# Design review: a minibinder for Liquorilactobacillus acetyl-CoA carboxylase

The target is acetyl-CoA carboxylase from Liquorilactobacillus, possibly a single domain: MAEMPSNNQAIKETYLISQRITQHFHPHTKARYQILVVNNRFDQVFNFFFELQRSSQLPHSFPLHQVTYYDLAFLEKIIQLLQAEYGFTFTFRNFTGLFWPSTQQKISKHFRFKLANNLFNKDNLANNNSQNS

The starting design is a 70-residue minibinder: GEDMTPEEGAARRAELEAQLDVLEERLDRAAAEKDRGDITQAQQNEINRRSMREAAPIVKEYGELLEASQ

Predicted complex (target, then binder):
Amino acid sequence: MAEMPSNNQAIKETYLISQRITQHFHPHTKARYQILVVNNRFDQVFNFFFELQRSSQLPHSFPLHQVTYYDLAFLEKIIQLLQAEYGFTFTFRNFTGLFWPSTQQKISKHFRFKLANNLFNKDNLANNNSQNS
Amino acid sequence: GEDMTPEEGAARRAELEAQLDVLEERLDRAAAEKDRGDITQAQQNEINRRSMREAAPIVKEYGELLEASQ
Repeated sequence: MAEMPSNNQAIKETYLISQRITQHFHPHTKARYQILVVNNRFDQVFNFFFELQRSSQLPHSFPLHQVTYYDLAFLEKIIQLLQAEYGFTFTFRNFTGLFWPSTQQKISKHFRFKLANNLFNKDNLANNNSQNS
Repeated sequence: GEDMTPEEGAARRAELEAQLDVLEERLDRAAAEKDRGDITQAQQNEINRRSMREAAPIVKEYGELLEASQ
């Protein structure tokens, strides 16, 4: 059972992603930031990128981390942990037809985490809004 | 500073992994409580945030020990 060292701890993966975010995130820069999560179904990994887009330019992507434990419930935990820390927009690529295991919500191409206190305090309303992508 | 033996480094890494396992179990428990309606989403978010703060020094030391073992 312990063939894979430590990759099965979502809290550890989230910490590594967060450290890489702080290396690239400069809050006073006039740019848009988002996290891109790519489902590489062929290699069975989830790749995280930090995307920076300045006005009228194509996004620039910087690799953050590769999650090698290929499990949607595991990924869902990582996303929930990042949601508790950051208000970044998340973009999910190559997740067509997939659903989050815990909430059974369809994984939309664009998923924005909102950290507004009122939104989190109204879980029923927030869940409906999150489902509408 | 001090040099660790490979065995001491492996033992310390195992201790840190056990500590992270405790935090991981806390996260799983909070998610289950949220799904049952025992806590709100805001309460789960706070548990998750606190757990990440507690994990930070543990993961840092673990990563340093792993690099030293290379």

The site is largely helical, with target I11, Y15 and L81 offering nonpolar surface beside the charged K12 and K77. The binder's first helix contributes L20, L23 and L27, plus salt bridges from E24 and D28 to target K77. Its second helix adds M52, A55, A56 and V59.

All structures and binding outcomes here are computed, not measured. Each variant is compared with the parent sequence, the best design up to that point.

## E17D and Q44K

Binder E17, in the first helix, hydrogen-bonds through its backbone to target Q9, while Q44, in the second, grazes target Q80. The predicted binding verdict for the pair is steady, and neither swap is kept. D17 retains the backbone bond and adds a salt bridge to target K12, while K44 stays peripheral. An exposed charge pair may gain little over contact with water.

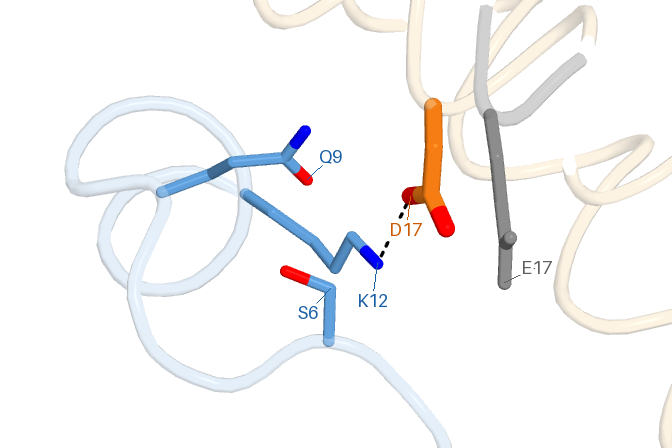
E17D beside target S6, Q9 and K12, with the old side chain gray, the new one orange and target residues blue. The close-ups each come from a single predicted structure, whose polar contacts are dashed; some don't hold up in repeat predictions, and the text doesn't count them.

## T40Y

Binder T40 sits in a loop, without lasting target contact. Taken alone, T40Y is predicted to bind less tightly than the parent sequence and is dropped. The variant has no reliable placement on the target, and the contacts do not explain the loss.

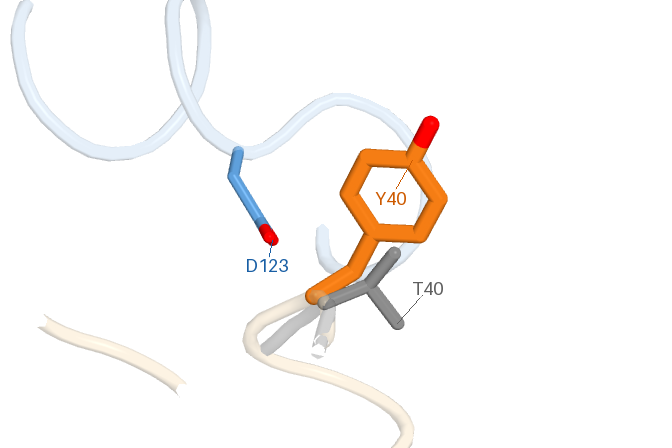
T40Y overlaid on the parent's pose, with target D123.

## L27P and K60Y

Binder L27 rests against target I11 and L81, while K60, in the second helix, only brushes target Y15. In short, predicted binding is far worse, and the parent sequence stays. No dependable pose emerges. Proline may disrupt the first helix, but this variant cannot separate the swaps.

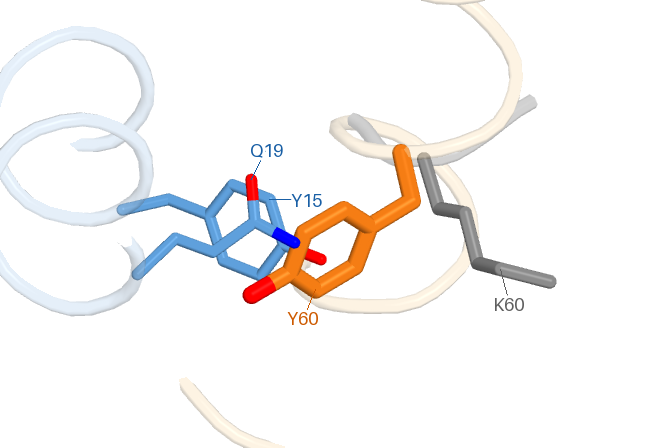
K60Y overlaid on the parent's pose, with target Y15 and Q19.

## K60W

Tryptophan replaces binder K60 at the fringe of target Y15. Compared with the parent sequence, this variant shows a large loss of predicted affinity and is set aside. Its bound position is uncertain. In this parent, the interface edge may accommodate a flexible lysine more easily than a bulky ring.

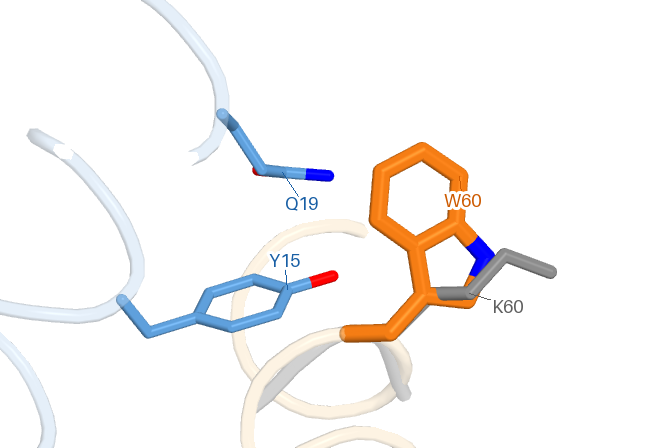
K60W overlaid on the parent's pose, with target Y15 and Q19.

## V59Y

Binder V59 lies against target K12 and Y15. Carrying V59Y, the binder is expected to attach far less firmly, so valine stays. No convincing pose is found, possibly because tyrosine needs more room than this packing allows.

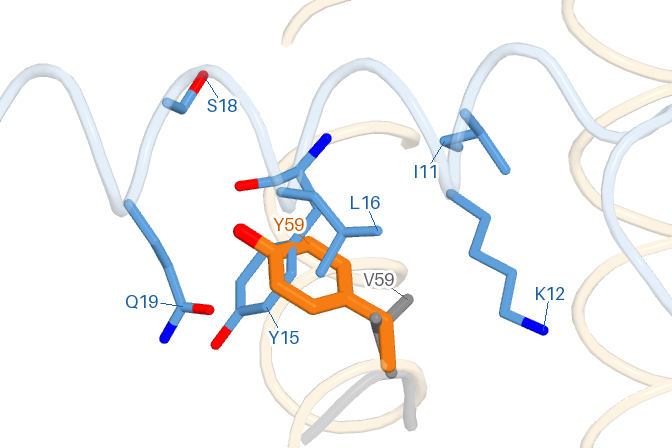
V59Y overlaid on the parent's pose, with target residues including I11, K12 and Y15.

## A56M

Binder A56 sets its methyl group against target Y15. The computed verdict on A56M is much weaker binding, and the swap is discarded. The complex cannot be modelled reliably, but a long side chain could plausibly hold the second helix away from the target's ring.

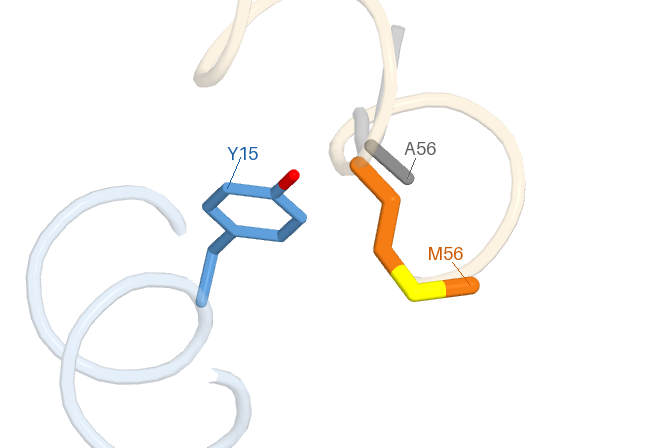
A56M overlaid on the parent's pose, with target Y15.

## K60Y

Binder K60, in glancing contact with target Y15, now becomes tyrosine without a second swap. Taken alone, K60Y is predicted to bind less tightly than the parent sequence and is not kept. Its pose is uncertain, leaving the cause unclear. The loss is smaller than with L27P included, suggesting that proline does harm of its own.

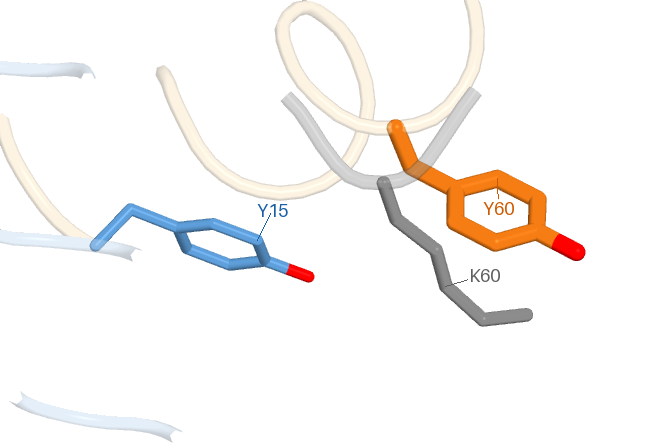
K60Y beside target Y15.

## L27I

Binder L27, against target I11 and L81, becomes its isomer isoleucine. The short version is far better predicted binding, and this variant becomes the parent sequence.

I27 keeps both contacts and also reaches target K77. Binder E17 gains a salt bridge to target K12, and E24 now lies against target I11 while L23 loses touch with it. Branching closer to the backbone probably seats the helix differently while preserving the nonpolar match.

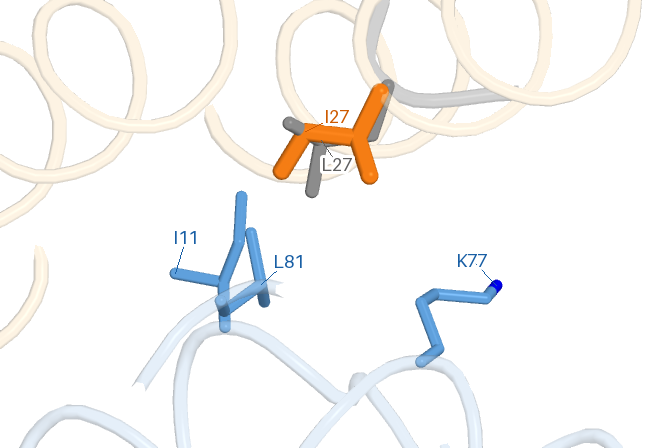
L27I among target I11, K77 and L81.

## I27Y and D35N

Binder I27 contacts target I11, K77 and L81, and D35, further along the first helix, hydrogen-bonds to target S102. Relative to the parent sequence, the pair shows a large loss of modelled affinity and is rejected. No trustworthy pose results. Crowding by tyrosine is plausible, though the loss of aspartate's charge may also contribute.

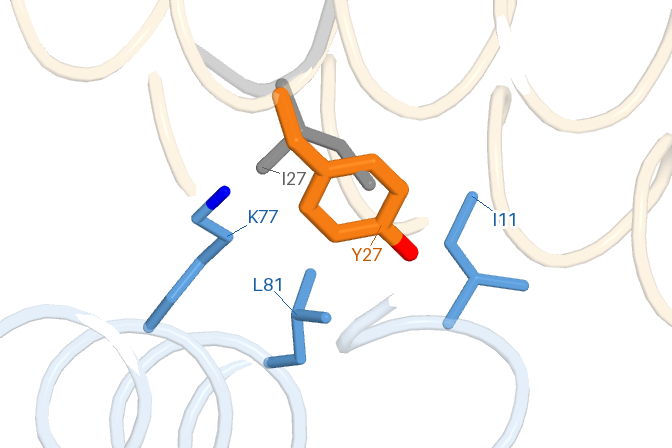
I27Y overlaid on the parent's pose, with target I11, K77 and L81.

## V59Y and Y62E

In the binder's second helix, V59 now rests on target Y15, and Y62 on target K12. With both swaps, the binder is expected to hold far less firmly, and neither is carried forward.

Y59 touches target I11, K12 and Y15 and hydrogen-bonds to Q9 and the K12 backbone. However, E62 makes no lasting contact, binder E17 and L20 lose target K12, and E24 loses its packing against target I11 as L23 regains it. The ring may win its contacts at its neighbors' expense, although removing Y62 could matter too.

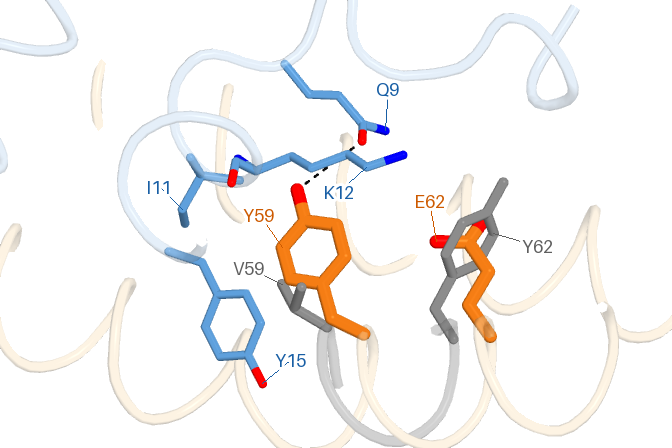
V59Y and Y62E with target Q9, I11, K12 and Y15.

## E17N and E24N

Binder E17 forms a salt bridge with target K12. E24 forms another with target K77, lies along Q9, A10 and I11, and hydrogen-bonds to the A10 and I11 backbone. The predicted verdict is improved binding, and both swaps join L27I in the parent sequence.

N17 hydrogen-bonds to target N8 and K12. N24 rests against target N8 and bonds to K77 and the N7 backbone. Binder L20 and D21 also engage N8, while D21, I27 and D35 lose their respective interactions with target Q9, K77 and S102. Asparagine both donates and accepts hydrogen bonds, which may suit the target's N7–N8 loop, but neither swap can be credited alone.

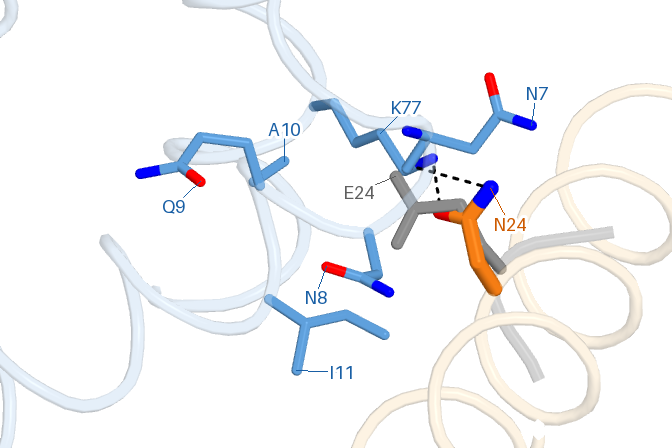
E24N with target N7, N8, Q9, A10, I11 and K77.

## N24D

Binder N24 touches target N8 and bonds to K77 and the N7 backbone. Taken alone, N24D is predicted to bind about as tightly as the parent sequence, which stays. D24 keeps the N8 contact and forms a salt bridge with K77 but loses the backbone bond, so the changes may cancel.

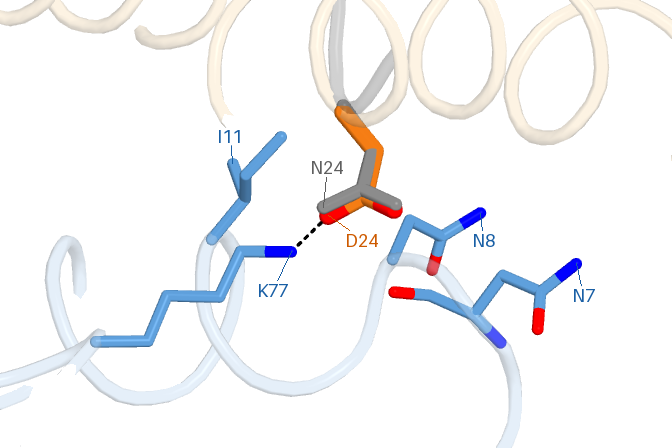
N24D with target N7, N8, I11 and K77.

## I27W

Binder I27 sits against target I11 and L81. The short version for I27W is far worse predicted binding, so isoleucine remains. The variant cannot be placed with confidence. Tryptophan is hydrophobic too, which suggests that size and shape govern this position.

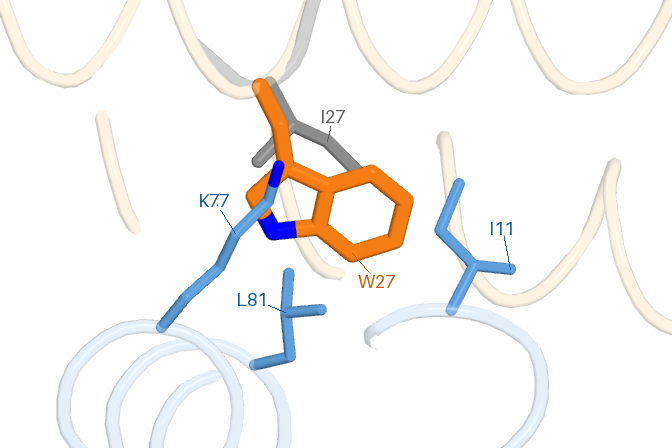
I27W overlaid on the parent's pose, with target I11, K77 and L81.

## D35T and A55W

Binder D35 now only skims target S102, as A55 does target I11. Compared with the parent sequence, the pair shows a large drop in computed affinity and is not kept. T35 has no stable contact. W55 reaches target I11, but the pose shifts: binder I27 and M52 lose I11, and M52 also loses target T14. The ring may displace better packing, though its effect is not isolated.

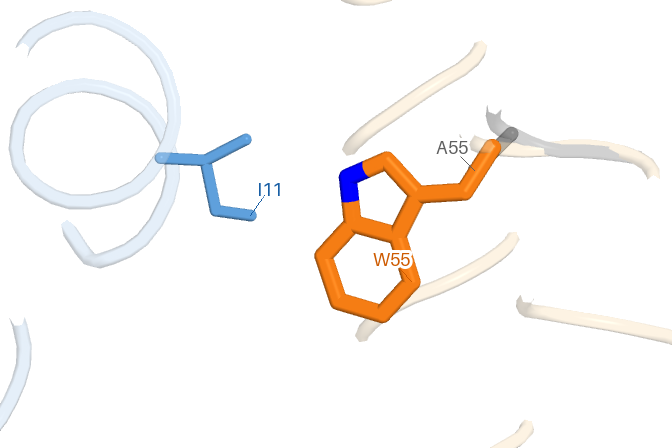
A55W beside target I11, with the parent overlaid on the variant's pose.

## S51T

Binder S51, in the second helix, has no persistent target contact. Carrying S51T, the binder is expected to attach about as firmly, and the parent sequence stands. T51 also stays clear of the target, which probably explains why the extra methyl group matters little.

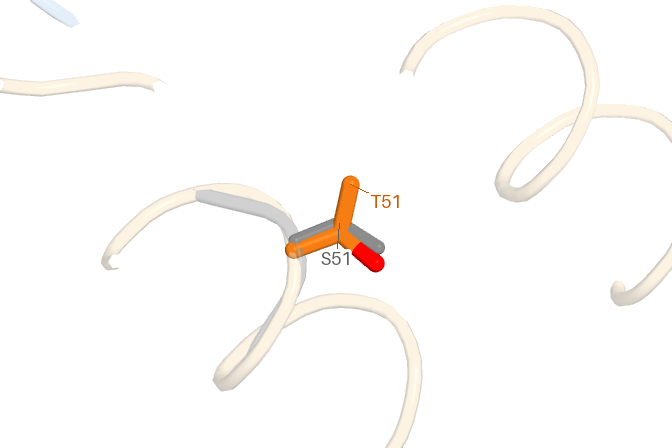
S51T with the parent overlaid on the variant's pose and no target residue near enough to draw.

## K60Y with E17N, E24N and L27I in place

Binder K60 still just brushes target Y15. The modelled binding verdict for K60Y here is steady, so lysine stays. Y60 makes similarly faint contact. Since the same swap is unfavorable in the starting design, tolerance seems to depend on the rest of the interface.

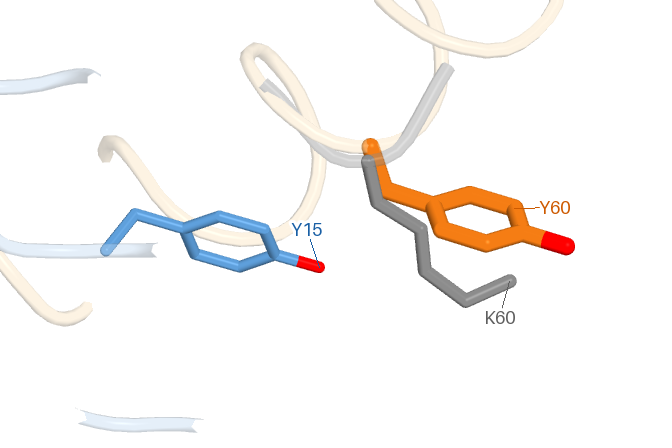
K60Y next to target Y15.

## The resulting design and what the target wants

The best design carries E17N, E24N and L27I and is predicted to bind far better than the start: GEDMTPEEGAARRAELNAQLDVLNERIDRAAAEKDRGDITQAQQNEINRRSMREAAPIVKEYGELLEASQ

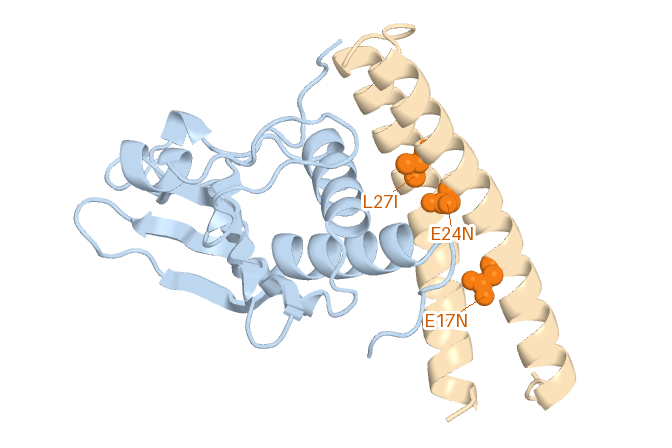
The whole complex, with the target pale blue, the binder pale orange and the E17N, E24N and L27I side chains as orange spheres.

The predictions favor a closely fitted nonpolar center, with binder I27 and M52 covering target I11 and L81. Isoleucine is the best residue tried at 27. Small A56 and compact V59 suit target Y15, while binder L20 and Y62 lie against target K12, and binder N45 and N48 meet target A84 and L81.

Around that center, they favor short polar side chains. Binder N17, D21 and N24 engage the target's N7–N8 loop, and D28 pairs with target K77. Aspartate serves about as well as asparagine at 24.

The predictions argue against proline or aromatic rings at binder position 27, methionine at 56, tyrosine at 40 or 59 and, less certainly, tryptophan at 55. Aromatics at 60 are neutral at best. A larger side chain's new contacts need weighing against those its neighbors lose.